The binder covers a surface of SecB, a protein-export chaperone from Peptostreptococcus, made of the N-terminal tail, the strand that follows it, a neighbouring helix and a stretch near the C-terminus. The binder is a helical miniprotein of 88 residues.

Target sequence: MESNSILEFRDYKVKGVIFKINENYEGNSVDLDFRMRSRYRFLNDNMNEFLTELNVEIFSNAEEKNYPFTMNLVVEGFFKVNSNNENIINDMVTKNSISILFPYVRSLVSTYTSNSNVNTLILPPINVLKLVEEN

Starting binder: NASKEEIEDFISDYLYFAEDLDEEESLDLFLTAVQAALKFFYKILGKKVNKEDFVSAQGDVAKAAGLDDEAVKEVQEEAEEAVDEAEN

A model of the two together, with the target as the first chain:
């Protein structure tokens, strides 16, 4: 099937999930500790096929900081840009690919926490482009 | 099958991303998101989607993002084609 979009989402990979309960957690309210980094890799000389990888850390060092759990999630997307315009390619790489992948992150986090007998963590609606630009 | 609500919840994140986009950029985002949503339900959740619910959810969220009727129809057509291909 041919897509009518400039950015084509071709495939994905969940490269890793680490989830560890803090058995010593004392059930206090905690502020969300969420960090996300992205990186990109072009697959051809035309720079119109690329991978975007999101590396997500939630509640790092949970035992030391009294968080209910620690989670790391790595999701990778395979994309194609149907344009040779360098500005469009750059926007798709730095903005749209991250936006396309974030609901995967949000949904997987809620799924793993809900299945793990902790309070389900639903990530708030976040403008991820502003978050990644700061990191 | 995934419920229409589950489909809308997944796609609704794109509303927040579309807030800073013009209409052409928003349309492209929602067109790209069709395959992202379908692959998520079929491969990660192991759930099928009802075609009418998937198409309706995509159209409802695109409309909520402010896309005009022609753009919403394009998103719905993309969604219908994607489900048809996945089931064939």
């Amino acid at each position: 099937m041919e897509s009518n979009s400039i950015l084509e989402f071709r495939d994905y990979k969940v490269k890793g999930v680490i989830f560890k309960i803090n058995e010593n957690y004392e059930g206090n309210s905690v502020d969300l500790d969420f960090r996300m980094r992205s990186r990109y890799r072009f697959l051809n000389d035309n720079m119109n096929e690329f991978l975007t990888e999101l590396n997500v850390e939630i509640f790092s060092n949970a035992e030391e900081k009294n968080y209910p759990f620690t989670m790391n999630l790595v999701v990778e997307g395979f994309f194609k840009v149907n344009s040779n315009n360098e500005n469009i390619i750059n926007d798709m790489v730095t903005k749209n690919s991250i936006s396309i992948l974030f609901p995967y992150v949000r949904s997987l986090v809620s799924t793993y926490t809900s299945n793990s007998n902790v309070n389900t963590l639903i990530l708030p609606p976040i403008n991820v482009l502003k978050l990644v630009e700061e990191n | 099958n995934a419920s229409k609500e589950e489909i809308e919840d997944f796609i609704s994140d794109y509303l927040y991303f579309a807030e800073d986009l013009d209409e052409e950029e928003s349309l492209d985002l929602f067109l790209t998101a069709v395959q992202a949503a379908l692959k998520f339900f079929y491969k990660i959740l192991g759930k099928k989607v009802n075609k009418e619910d998937f198409v309706s959810a995509q159209g409802d969220v695109a409309k909520a993002a402010g896309l005009d009727d022609e753009a919403v129809k394009e998103v719905q057509e993309e969604a219908e084609e994607a489900v048809d291909e996945a089931e064939n």

Every structure here is a computer model, and every binding outcome is a prediction drawn from such models. Each round alters the parent sequence, meaning the best binder so far.

## Round 1: Y16, L29 and Q35

The changes are Y16→M + L29→A + Q35→F. Binder Y16 rests on target P125, L29 rests on target I100, and Q35 only grazes target M1 and F9. Is this variant worth making for tighter binding?

Prediction: No, it probably binds far worse, and no reliable complex emerges. Shrinking two packing side chains may be the cause, but the three changes cannot be separated.

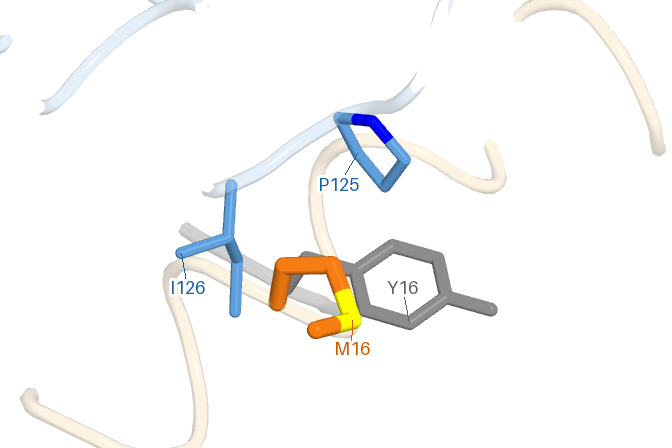
Y16→M beside target P125 and I126, with the old side chain gray, the new one orange and target residues blue. Only one of the repeated predictions is pictured each time, with dashes for its possible hydrogen bonds; the text follows the consensus of the predictions, so the two can differ.

## Round 2: D13

In helix 1, binder D13 lies against target P103 and forms a salt bridge with target R106. How does D13→Y affect binding?

Prediction: Unfavourably; binding suffers. Tyrosine touches both residues and hydrogen-bonds to R106, but a neutral group probably cannot make up for the lost charge pair.

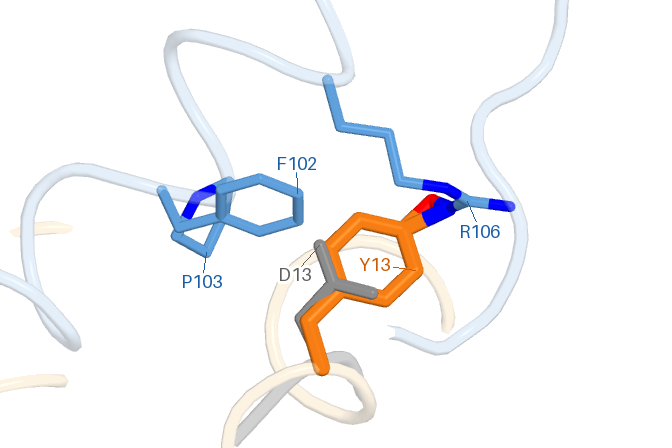
D13→Y with target F102, P103 and R106.

## Round 3: Y16, T32 and F40

Next comes Y16→D + T32→F + F40→M. Binder Y16 covers target P125, T32 hydrogen-bonds to the target's L7 backbone and touches I100, and F40 lies on target Y104 and S107. Is the combination likely to be harmful?

Prediction: Yes, severely, and the model finds no dependable binding position. A charge beside proline or a bulky ring at 32 could each be responsible.

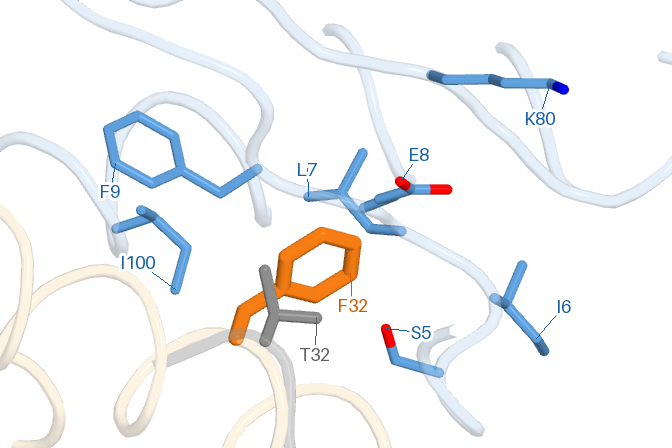
T32→F laid onto the parent's pose, near target L7, F9 and I100.

## Round 4: F10

Binder F10, in helix 1, sits against target P103 and Y104. Does F10→E give a poorer binder than the parent?

Prediction: Yes, a much poorer one. Glutamate hardly reaches P103 and loses Y104. These two target rings evidently favor a hydrophobic partner over a charge that prefers water.

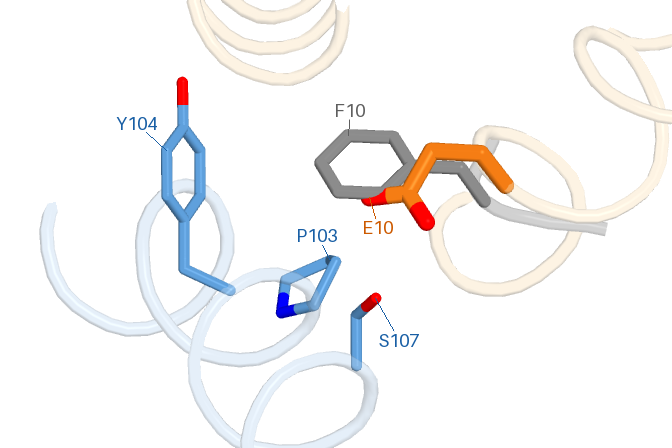
F10→E with target P103, Y104 and S107.

## Round 5: I11, D13 and E23

The changes are I11→L + D13→P + E23→P. Binder I11 and E23 make no lasting target contact, while D13 touches target P103 and pairs with R106. Is this one worth synthesizing?

Prediction: Yes, it likely binds better, and it becomes the parent. P13 settles on target F102. Binder D9 takes over the salt bridge with R106, and Y16 gains a backbone hydrogen bond with target N127, although K39 and K43 lose target Y12. Proline may reseat helix 1 while D9 supplies the charge missing in round 2, but no single change can claim the gain.

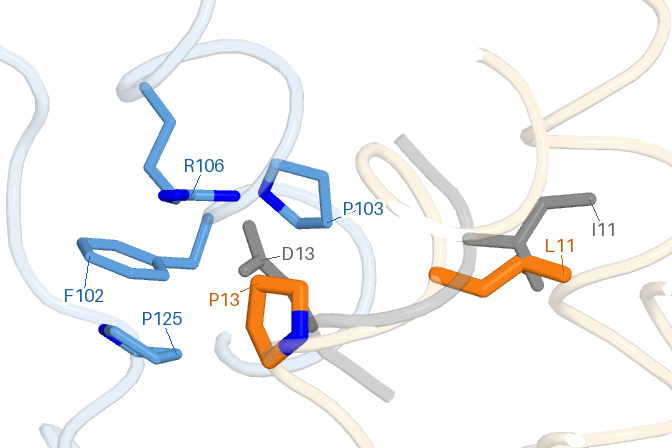
D13→P and I11→L, with target F102, P103, R106 and P125.

## Round 6: Y16 and F17

Binder Y16 now meets target P125 and N127, and F17 contacts target S99, F102 and N127 through L129. What does Y16→L + F17→K do to binding?

Prediction: It weakens greatly. The binder shifts, L16 keeps only P125, and K17 just brushes target K95 and S99. Lysine probably suits this largely hydrophobic site poorly, though the lost tyrosine may matter too.

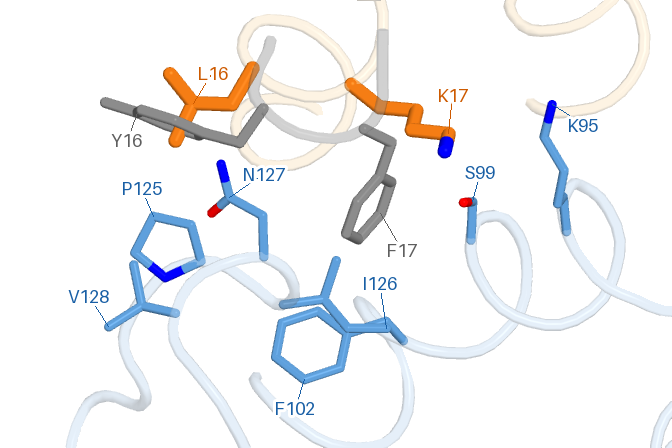
F17→K and Y16→L among target S99, F102, P125 and N127.

## Round 7: L29, A36 and K39

L29→P + A36→R + K39→Y all fall in helix 2. Binder L29 touches target N96, S99 and I100, A36 sits against target F9 and I100, and K39 lies on F9. Is harm to binding likely?

Prediction: Yes, great harm, with no trustworthy complex. Proline may distort the helix, and arginine probably cannot fit where alanine sat.

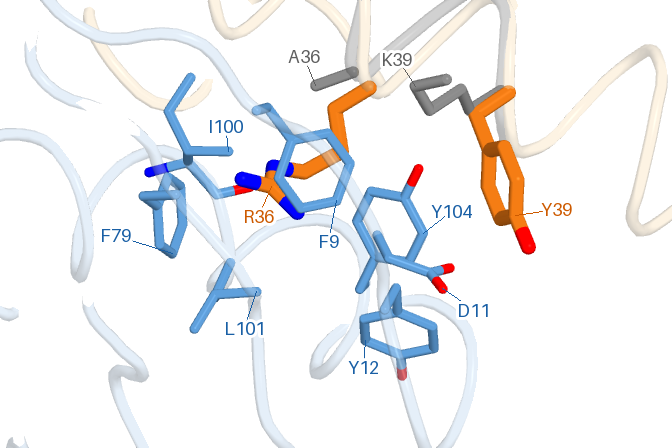
A36→R and K39→Y laid onto the parent's pose, near target F9, I100 and Y104.

## Round 8: T32

Binder T32 sits between target L7 and I100 and hydrogen-bonds to the L7 backbone. Is the T32→L variant a weaker binder than its parent?

Prediction: Yes, far weaker. Leucine adds contact with target E8 and F9 but cannot make the hydrogen bond, and binder L21 and E25 lose target K95. The strand edge seems to need a small polar partner more than extra bulk, which also fits round 3.

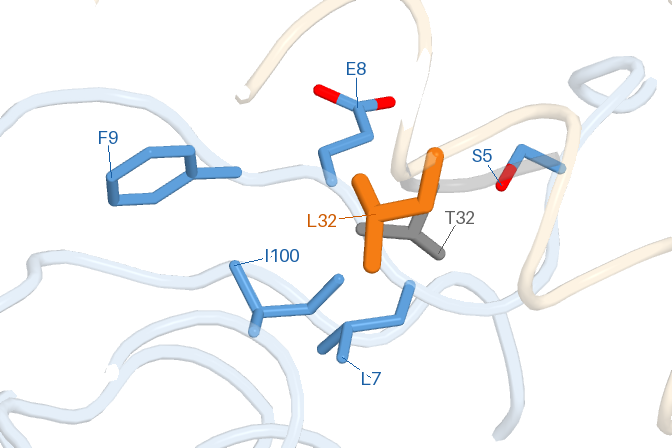
T32→L with target L7, E8, F9 and I100.

## Round 9: P13

Binder P13 rests on target F102. If tighter binding is the goal, is P13→L worth making?

Prediction: No, it probably binds worse. Leucine reaches target P103, R106 and P125 instead, while binder D9 loses its bonds to R106 and Y16 its hydrogen bond with target N127. This suggests that proline supports the arrangement gained in round 5.

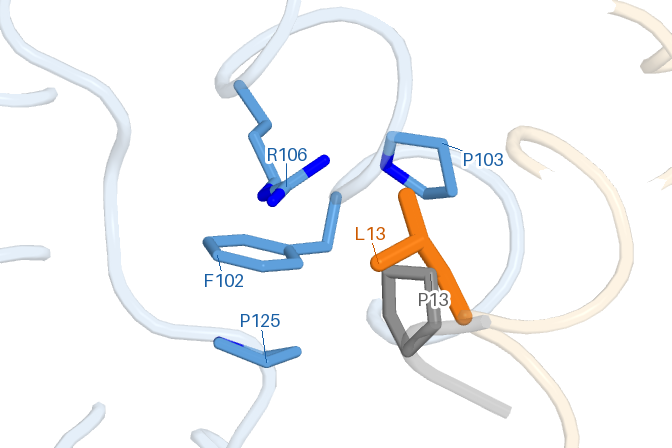
P13→L with target F102, P103, R106 and P125.

## Round 10: F17, E25 and A36

The changes are F17→K + E25→F + A36→V. Binder F17 fills the site by target F102 and L129, E25 pairs with target K95 near the like-charged D91, and A36 touches target F9 and I100. What is the effect on binding?

Prediction: Strongly unfavourable. K17 hydrogen-bonds to target N127 but abandons the hydrophobic residues. F25 finds target I88 and M92 at the cost of the salt bridge, and V36 keeps alanine's packing partners. Lysine at 17 is again a suspect, and again not the only one.

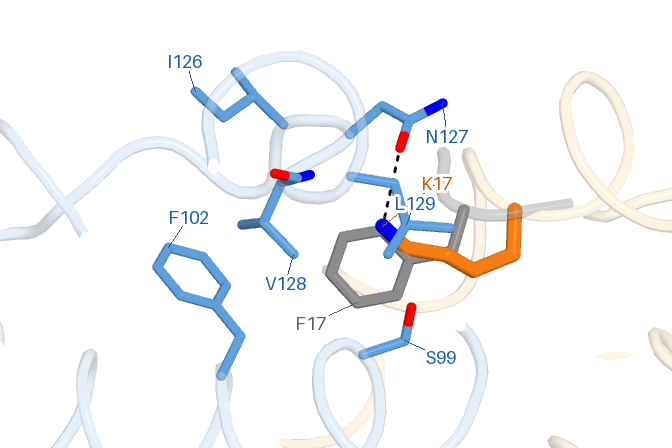
F17→K with target S99, F102, N127 and L129.

## Round 11: Y16 and F40

Binder Y16 lies along target P125 and N127, and F40 against target Y104 and S107. Is Y16→K + F40→K likely to hurt binding?

Prediction: Yes, badly, and no convincing complex forms. Flexible, charged side chains are probably poor substitutes for two rings that pack against the target.

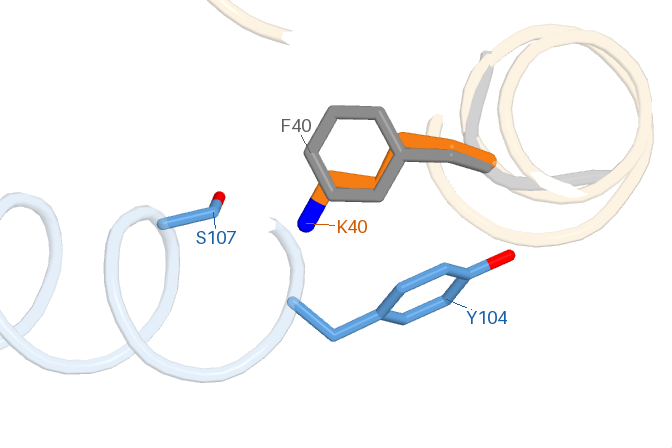
F40→K laid onto the parent's pose, beside target Y104 and S107.

## Round 12: P13 and Y16

Binder P13 touches target F102, and Y16 touches target P125 and N127. Does P13→Y + Y16→N make a poorer binder?

Prediction: Yes, poorer by a wide margin. Y13 hydrogen-bonds to the target backbone at L123 and P124, but N16 makes only glancing contact, and binder D9 loses its backbone hydrogen bond with target R106. The new bonds apparently do not repay the disturbance to helix 1.

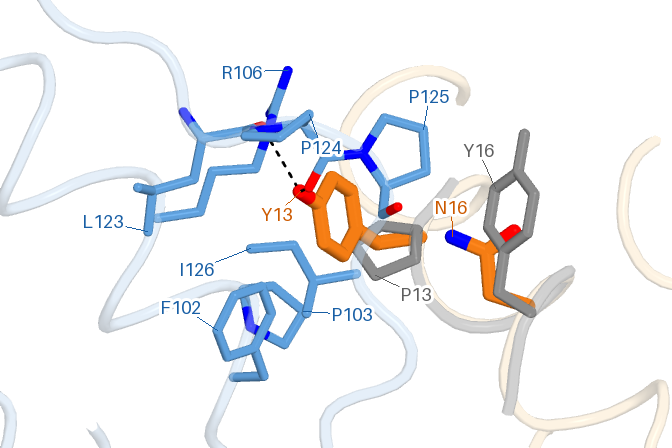
P13→Y and Y16→N with target F102, R106, L123, P124 and P125.

## Round 13: F17

Binder F17 contacts target S99, F102, N127, V128 and L129. Does F17→V merit synthesis?

Prediction: Yes, it likely binds better, and it becomes the parent. Valine keeps S99, N127 and L129, while binder P13 gains target P103 and E19 hydrogen-bonds to N127. A smaller side chain that stays hydrophobic, unlike lysine, may let helix 1 sit closer.

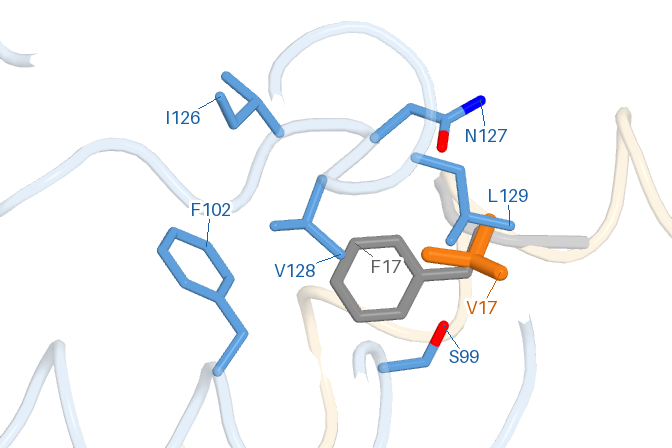
F17→V with target S99, F102, N127 and L129.

## Round 14: L29, F40 and E78

The changes are L29→I + F40→M + E78→S. Binder L29 touches target N96, S99 and I100, F40 lies on target Y104 and S107, and E78 in helix 4 hydrogen-bonds to target S3 and N4. How does binding respond?

Prediction: Binding suffers. M40 keeps the old contacts, but I29 loses S99, S78 lets go of the tail, and binder Y14 and A36 lose interactions with I100. Several small losses may add up.

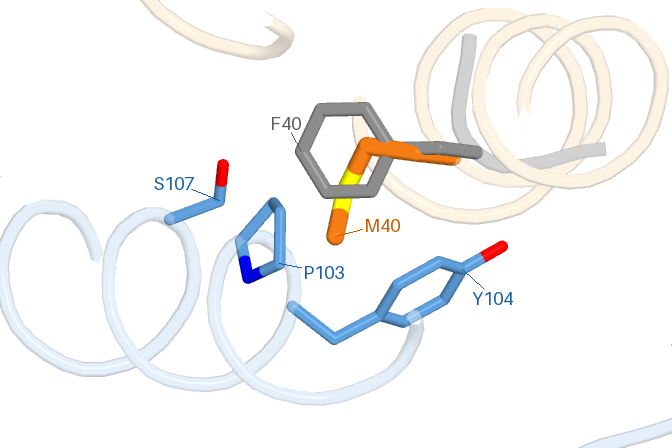
F40→M with target P103, Y104 and S107.

## Round 15: D20 and K39

Binder D20 hydrogen-bonds to target N127 and pairs with target K130, while K39 lies on target F9. Is D20→S + K39→F likely to be harmful?

Prediction: No, it is likely beneficial, and both changes enter the parent. Serine gives up the salt bridge but keeps N127. F39 spans target F9, D11 and Y104, so added aromatic packing is a plausible, though unisolated, source of the gain.

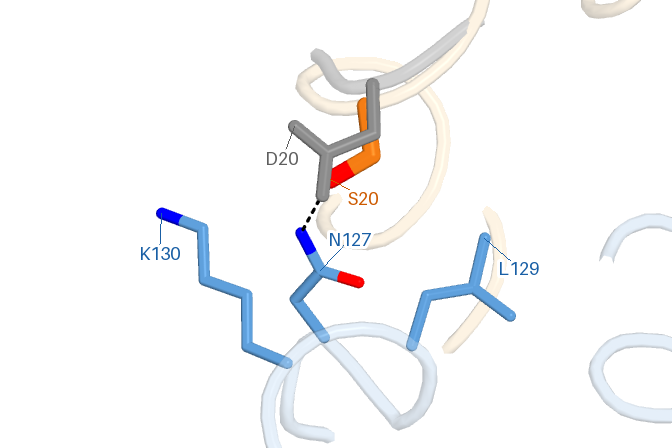
D20→S with target N127, L129 and K130.

## Round 16: E81

Binder E81, in helix 4, only skims target N4. Is the E81→M variant a poorer binder than the parent?

Prediction: No, it is about equivalent, and the parent stays. Methionine meets target M1, but contact with a probably mobile chain end seems to add little.

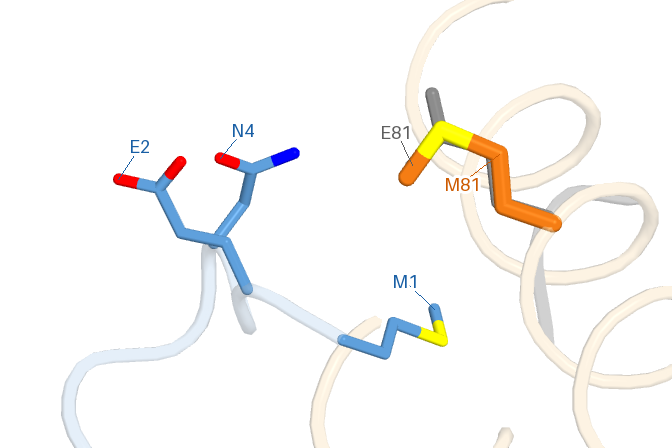
E81→M with target M1, E2 and N4.

## Round 17: F10, Y16 and E25

The changes are F10→L + Y16→N + E25→P. Binder F10 lies on target P103 and Y104, Y16 runs along target P125 to N127, and E25 pairs with target K95. Is the variant worth making?

Prediction: No, it probably binds worse. N16 hydrogen-bonds to the P125 backbone but packs less widely, L10 loses Y104, and P25 drops the salt bridge. Any of these losses could contribute.

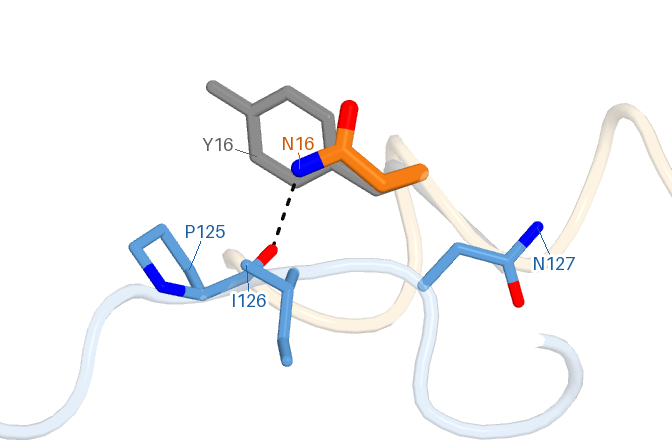
Y16→N with target P125, I126 and N127.

## What the predictions favor

The best design is the parent from round 15, carrying I11→L + D13→P + F17→V + D20→S + E23→P + K39→F. It is predicted to bind far better than the starting binder, with a confidently modelled interface.

Final binder: NASKEEIEDFLSPYLYVAESLDPEESLDLFLTAVQAALFFFYKILGKKVNKEDFVSAQGDVAKAAGLDDEAVKEVQEEAEEAVDEAEN

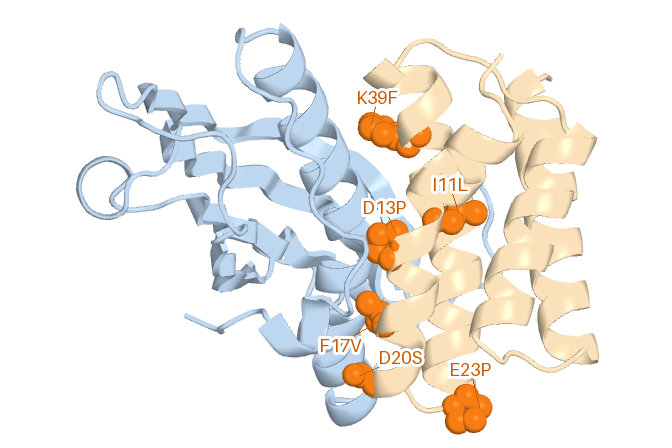
The final complex, with the target pale blue, the binder pale orange and side chains that differ from the start as orange spheres.

In helix 1, the predictions favor phenylalanine at binder position 10 against target P103 and Y104, proline at 13 by target F102, and an acid at 9 for target R106. Position 17 prefers a compact hydrophobic side chain. Y14 lies on target I100, while Y16 and S20 engage target N127. Every variant lacking Y16 is predicted to bind worse, though each carries other changes.

In helix 2, the models favor threonine at 32 for its hydrogen bond to the target's L7 backbone, which D28 also holds. With less direct evidence, they support leucine at 29 and alanine at 36 against target I100, and aromatic rings at 39 and 40 around target Y104. Binder E25 pairs with target K95, and E78 holds the target's tail.

The predictions argue against charges at binder positions 10, 16, 17 and 40, bulk at 32 and 36, and leaving target R106 without an acidic partner. Extra contact is not expected to help when it displaces the hydrogen bonds that position the two helices.